Scientist: Which surface of the target, a bacterial thioesterase domain-containing protein, does this 78-residue minibinder cover?

The target sequence is MLDAAAVQAMLTPLFPGLMGVTLTSVAPDRIVATMAVRPDLCTGGGILHGGAYMAFADTLGAVGTVVNLTDGQRTTTTDSSTKFIAGAKVGSTVTGESIALHRGRTTQVWQTMIRNDQGKLCAVVTQTQLIM

The starting binder is SDAEDLAVVERLYRRQGVRFKSAEQRRILTRHLASVAAYAARMGRDPDDEVEATYLHLVKSLGSVDEVVRVLYALEGQ

The predicted pose of the binder on its target:
């Protein structure tokens, strides 16, 4: 079983590590992570940038997909749709929970809910991963 | 530099006696560990120490170089 610490070590030197994504739970149907809302991830108004929400969710959906893959398979995102609901203030921490909606032979669909540290839903991202 | 990062990885392979089933397996692991070396340098850490710690951690967690490479390959498009 692929665990959170191993995946974290793979992501740390790469873009998800740059963004500060920290995996807290890795399971075949559910990925949970946190990300600190640093000033350099924010808009000029001091709230988490829409692109940062997207990149955070992209990481979780990719991790969820890879957990379910076997030898010789790889994945790429072919579609991602984001609903932006509320802001997350600079200095706070957001939590992302990604749930497998579909795990098929050639595609997987993951939906990520991102909440601020008050529990308020801030974004919902649904993404399709192609398996190759 | 790229050459310095690759030298770190090659030292690890000699130290740990790492063997590969194919050139592709070597390419995949080398690319990742070179990124760890570059990351270590940016963070002011010893690249040799960081690459070794990462390698040993991944192999212990996943059970083999084959499994480490399998997961890294799965993530190449991400």
């Amino acid at each position: 079983m692929l665990d959170a610490a191993a995946v974290q070590a793979m992501l740390t030197p790469l873009f998800p590590g740059l963004m500060g994504v920290t995996l807290t739970s890795v399971a075949p149907d559910r990925i949970v992570a946190t990300m600190a809302v640093r000033p350099d991830l924010c808009t000029g108004g001091g709230i988490l940038h829409g692109g940062a929400y997207m990149a955070f969710a992209d990481t979780l959906g990719a991790v969820g997909t890879v957990v379910n893959l076997t030898d010789g398979q790889r994945t790429t995102t072919t579609d991602s749709s984001t609903k932006f609901i509320a802001g997350a203030k600079v200095g706070s921490t957001v939590t992302g929970e990604s749930i497998a909606l579909h795990r098929g032979r050639t595609t997987q669909v993951w939906q990520t809910m991102i909440r601020n540290d008050q529990g308020k839903l801030c974004a919902v991202v649904t993404q399709t991963q192609l398996i190759m | 530099s790229d050459a310095e990062d690759l030298a770190v990885v090659e030292r690890l392979y000699r130290r740990q006696g790492v063997r590969f089933k194919s050139a592709e397996q070597r390419r995949i692991l080398t690319r990742h560990l070179a990124s760890v070396a570059a990351y270590a340098a940016r963070m002011g850490r010893d690249p040799d120490d960081e690459v070794e710690a990462t390698y040993l951690h991944l192999v212990k967690s996943l059970g083999s170089v084959d499994e480490v490479v399998r997961v890294l390959y799965a993530l190449e498009g991400q």

Colleague: It covers a largely nonpolar patch formed by the N-terminal helix and a second helix, plus neighbouring loops and strands carrying charged side chains. All structures and binding effects here come from computation, not measurement.

Scientist: Each step is compared with the incumbent, the best design so far. Would G77H, in the binder's C-terminal loop, change binding?

Colleague: Yes, it is predicted to weaken it, so the start stays. Glycine only grazes target T75 and T76. Histidine lies against target R74, hydrogen bonds to it and makes a backbone hydrogen bond with T76. Binder Q78 loses its packing on target T75, but other contacts appear, so the decline has no clear explanation.

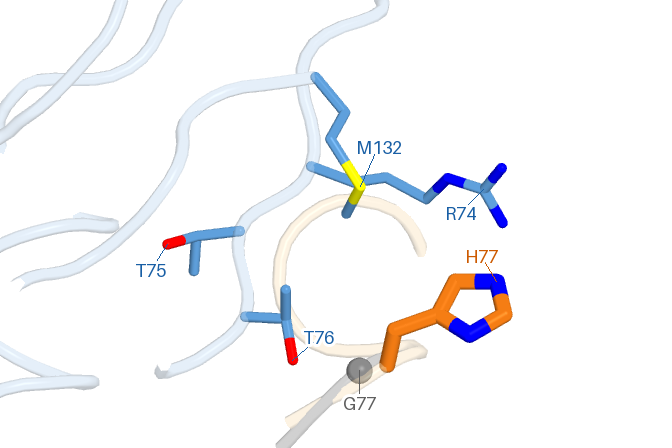
G77H is shown with the old side chain gray, the new one orange, and target R74, T75, T76 and M132 blue. Only one of the repeated predictions is pictured each time, with dashes for its possible hydrogen bonds; the description keeps to bonds found in a majority of the models.

Scientist: What does S61K, in binder helix 3, do to affinity?

Colleague: It leaves predicted affinity about the same and isn't kept. Serine hardly reaches target D3 and A6, while lysine forms a salt bridge with D3. The cost of immobilizing and dehydrating lysine may cancel the attraction.

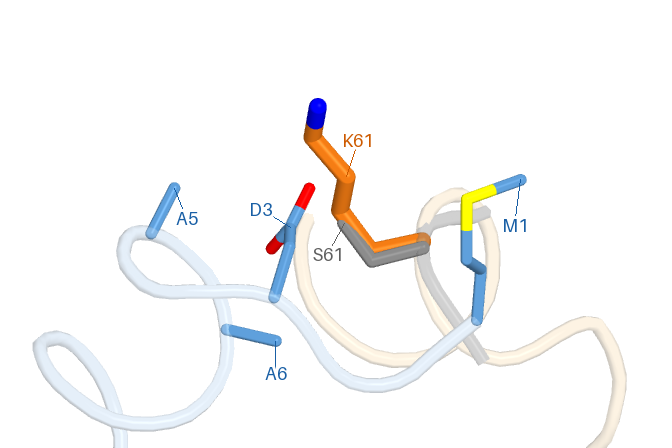
S61K is shown with target M1, D3, A5 and A6.

Scientist: Up, down or flat: how does R42H, in helix 2, affect binding?

Colleague: Far down, in the prediction, so arginine stays. It only brushes target P13, and histidine has no lasting contact. So small a difference doesn't explain the drop.

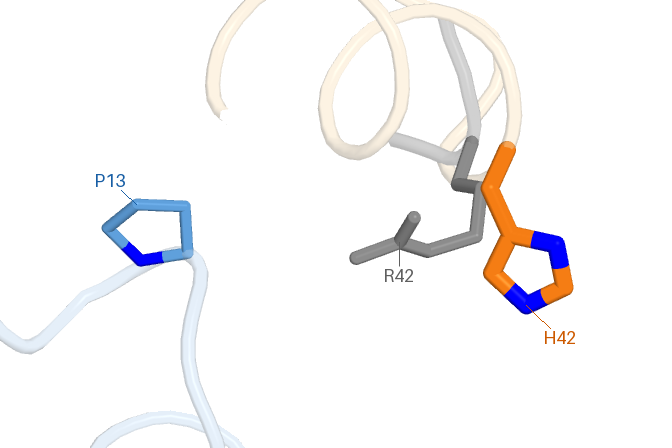
R42H is shown with target P13.

Scientist: I'm thinking about Y73E, in helix 4. Is it worth it?

Colleague: Probably not; binding is predicted to fall sharply. Tyrosine lies across target G72, Q73 and R74, whereas glutamate reaches only R74. It gains a salt bridge there, but that apparently cannot replace the ring's broad coverage. Tyrosine stays.

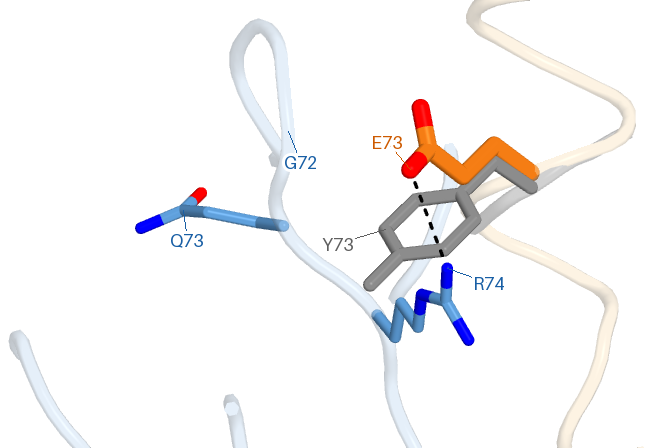
Y73E is shown with target G72, Q73 and R74.

Scientist: Rank L75F, also in helix 4, against the incumbent. Which binds more strongly?

Colleague: The variant is predicted to, and it becomes the incumbent. Leucine rests on target M10 and V66. Phenylalanine keeps both and adds V63, suggesting that the larger ring fills this hydrophobic hollow better. Elsewhere, binder Q78 gains contact with target T76, and binder L62 loses target A6.

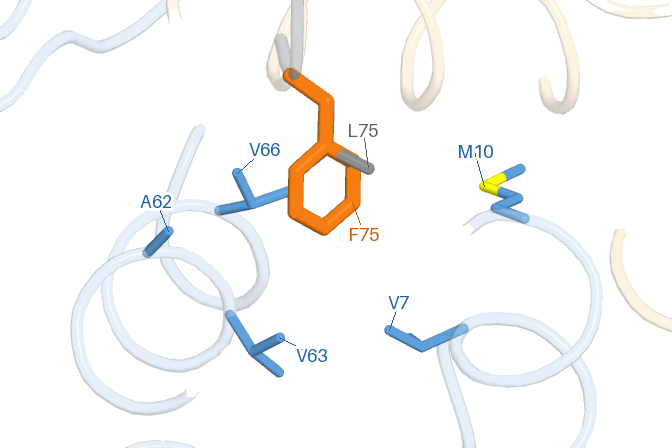
L75F is shown with target V7, M10, A62, V63 and V66.

Scientist: Is binding lost with L58M, in helix 3?

Colleague: Yes, computed binding declines steeply, so leucine remains. It touches target A6 and M10, while methionine keeps only M10. Binder F75 also loses target M10, though it gains A62. The longer, more flexible chain may disturb the packing around M10.

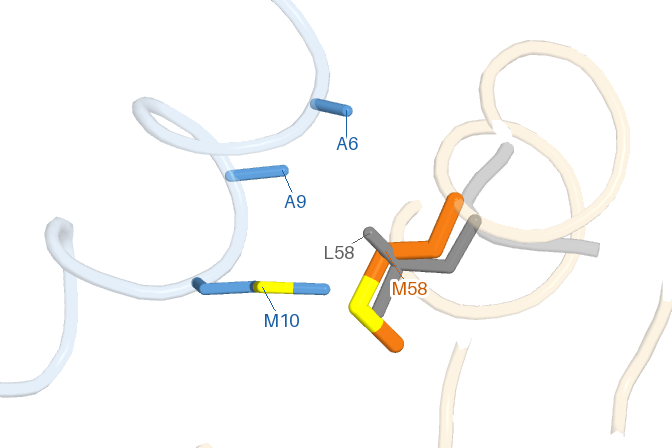
L58M is shown with target A6, A9 and M10.

Scientist: Would F75E, back in helix 4, bind any differently from the incumbent?

Colleague: Yes, far more weakly by prediction, so phenylalanine is retained. Its ring sits against target M10, V63 and V66. The glutamate variant can't be placed reliably, so its contacts are unknown, but burying a charge among those nonpolar residues is probably costly.

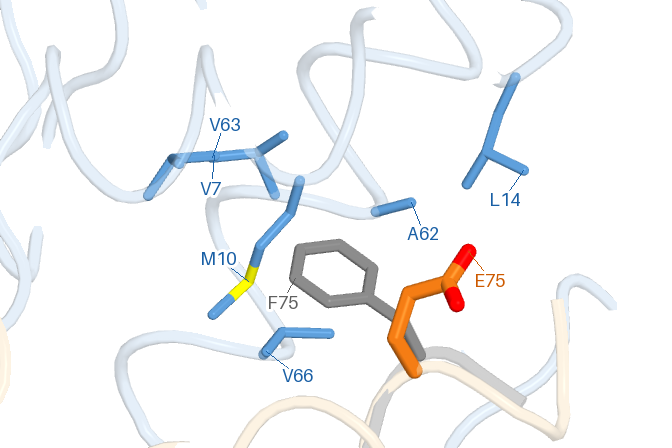
F75E is shown with target V7, M10, L14, A62, V63 and V66.

Scientist: What does L72T, in the same helix, do to affinity?

Colleague: It reduces modelled affinity and is dropped. Both side chains touch target M10, though the smaller, more polar threonine presumably covers it less well. Binder L58 also shifts from target A6 to A9.

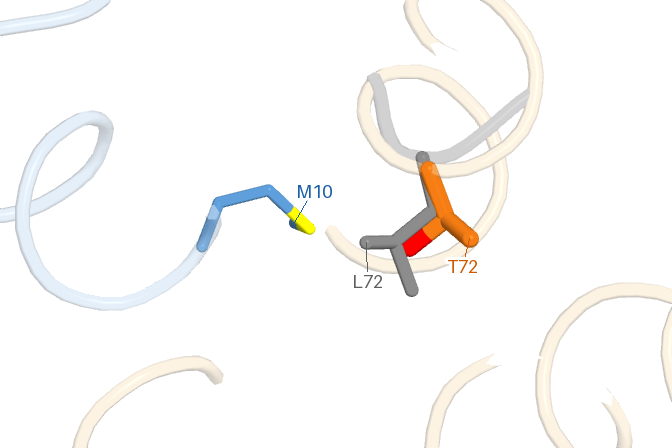
L72T is shown with target M10.

Scientist: Up, down or flat for G77L, in the terminal loop?

Colleague: Up, by prediction, and it joins F75 in the incumbent. Going into this step, glycine makes a backbone hydrogen bond with target T76. Leucine instead nestles against target R74, T76 and M132. That added nonpolar contact seems to outweigh losing both this bond and one between binder Q78 and target Q129.

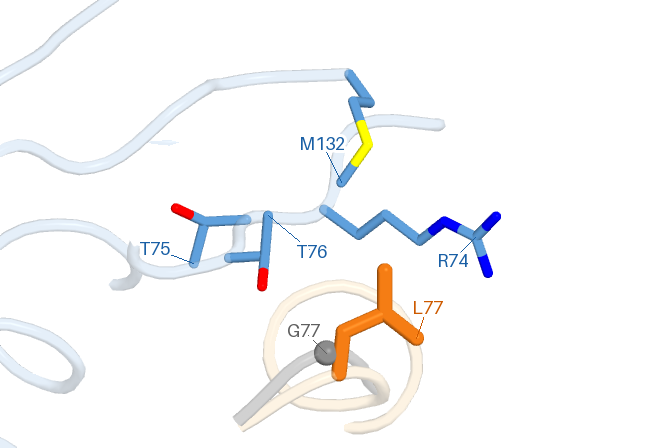
G77L is shown with target R74, T75, T76 and M132.

Scientist: Is E76K, at the end of helix 4, worth making?

Colleague: Probably not; binding is expected to fall, so glutamate stays. It forms a salt bridge with target R74. Lysine puts a positive charge beside that arginine, likely turning attraction into repulsion.

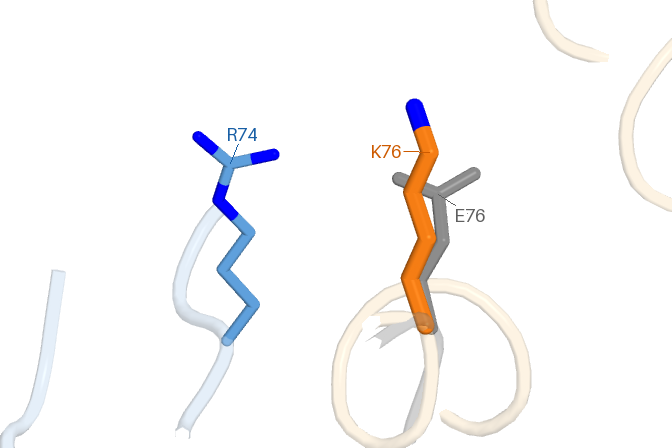
E76K is shown with target R74.

Scientist: Which binds more strongly, E76Y at that same position or the incumbent?

Colleague: The incumbent, by a wide predicted margin, and it stands. Tyrosine gives up the salt bridge and scarcely meets target R74. Both substitutions point to the value of that charge pair, though the contacts don't say why tyrosine fares worse than lysine.

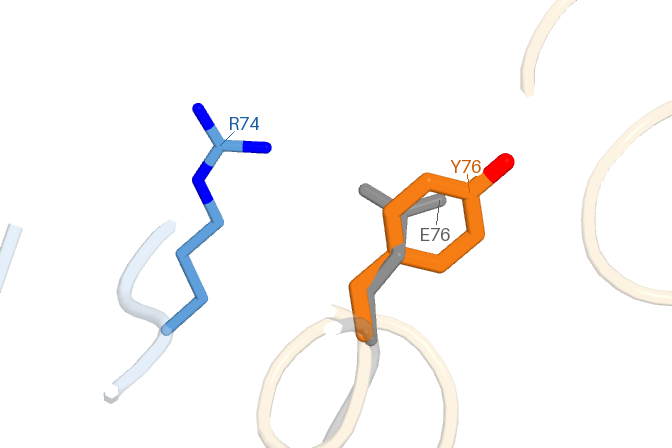
E76Y is shown with target R74.

Scientist: Is binding lost with H32F, in helix 2?

Colleague: No, a gain is predicted, and the mutation is carried forward. By this step, histidine touches only target M10. Phenylalanine covers both M10 and P13, as histidine does in the starting design. A wholly nonpolar ring plausibly suits methionine and proline better.

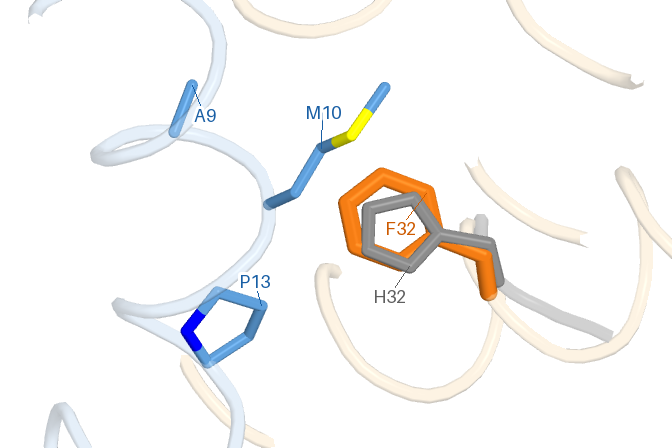
H32F is shown with target A9, M10 and P13.

Scientist: Would L77D, in the terminal loop, make any difference?

Colleague: No, essentially none in computed binding, so leucine stays. Aspartate trades packing on target R74, T76 and M132 for a salt bridge with R74. Binder E76 loses its own bridge to that arginine, while binder Y73 gains a hydrogen bond to it. These exchanges appear to balance.

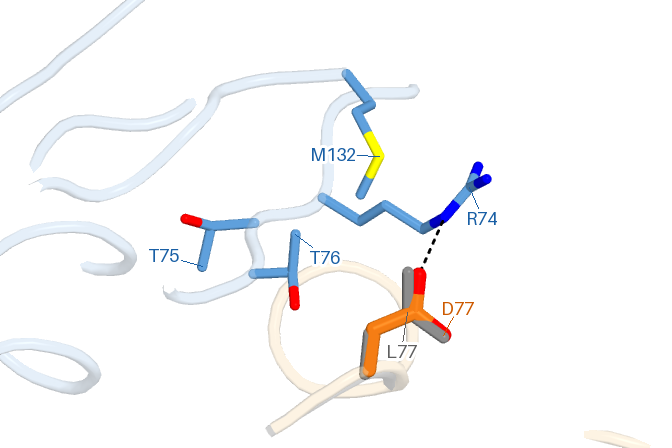
L77D is shown with target R74, T75, T76 and M132.

Scientist: What does L58E, in helix 3, do to affinity?

Colleague: It lowers predicted affinity and isn't adopted. Of leucine's two target partners, A6 and M10, glutamate retains just A6, and binder L62 moves from target L2 to A6. A charged group is probably a poor match for this nonpolar face.

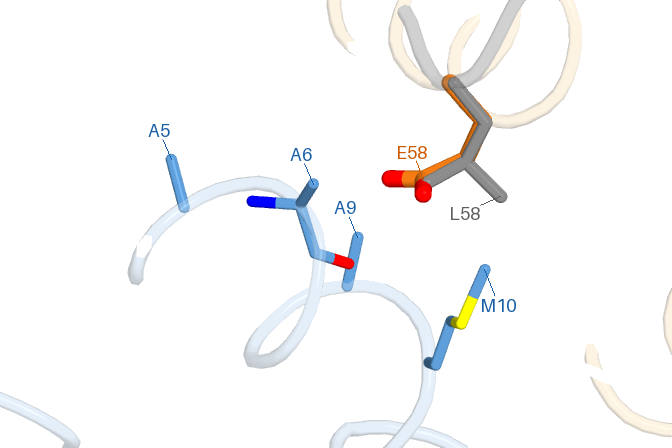
L58E is shown with target A5, A6, A9 and M10.

Scientist: And L58F in the same place: up, down or flat?

Colleague: Sharply down, as modelled, so the incumbent holds. Phenylalanine keeps target M10 but swaps A6 for A9, and binder F75 loses a contact with target V7. Taken with methionine and glutamate, this suggests the site needs leucine's shape as well as its hydrophobicity.

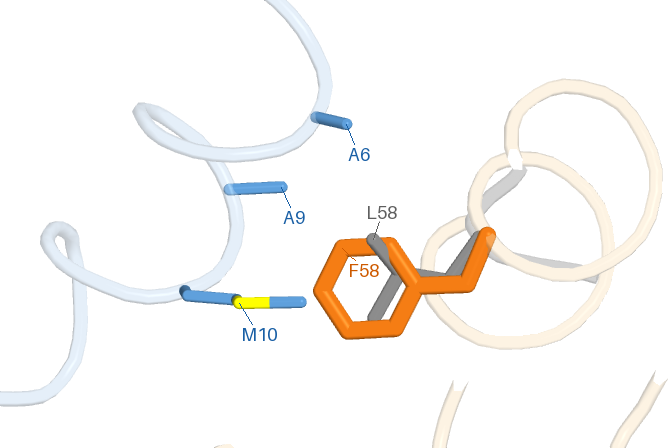
L58F is shown with target A6, A9 and M10.

Scientist: What about R70Q, in helix 4? Worth it?

Colleague: Not for binding; no real change is expected, and arginine stays. It leans on target D71, forms a salt bridge with it and hydrogen bonds to the backbone of target L69. Glutamine keeps only the packing on D71, so those polar links may add little net benefit.

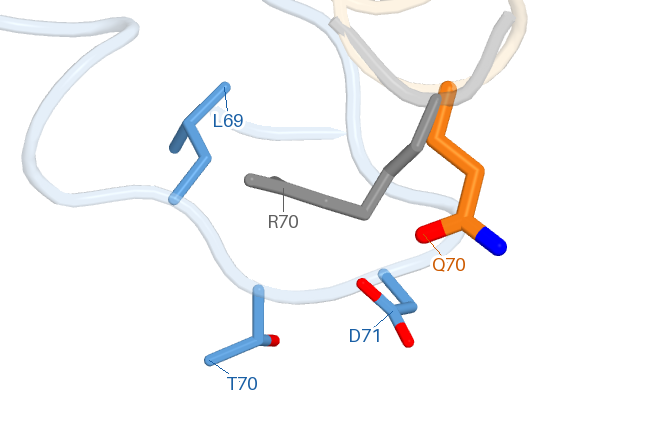
R70Q is shown with target L69, T70 and D71.

Scientist: Which design comes out best overall?

Colleague: The one carrying H32F, L75F and G77L. It is predicted to bind far better than the start, and its interface is modelled with confidence.

Its sequence is SDAEDLAVVERLYRRQGVRFKSAEQRRILTRFLASVAAYAARMGRDPDDEVEATYLHLVKSLGSVDEVVRVLYAFELQ

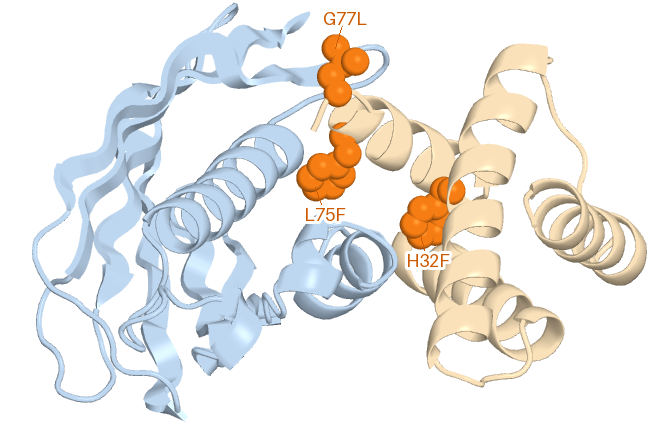
The whole final complex is shown with the target pale blue, the binder pale orange, and the side chains from H32F, L75F and G77L as orange spheres.

Scientist: So what does this target want from a binder?

Colleague: The predictions favor close nonpolar packing around target M10: phenylalanine at binder positions 32 and 75, and leucine at 58 and 72. Around target R74, they favor a broad tyrosine ring at binder position 73 and a negatively charged glutamate at 76, with leucine or aspartate doing about equally well at 77.

They argue against a negative charge at binder positions 58, 73 or 75, longer or bulkier side chains at 58, threonine at 72, lysine or tyrosine at 76, and histidine at 42 or 77. Salt bridges need judging individually: the one from binder E76 appears valuable, whereas adding one to target D3 or removing one from target D71 leaves predicted binding much the same.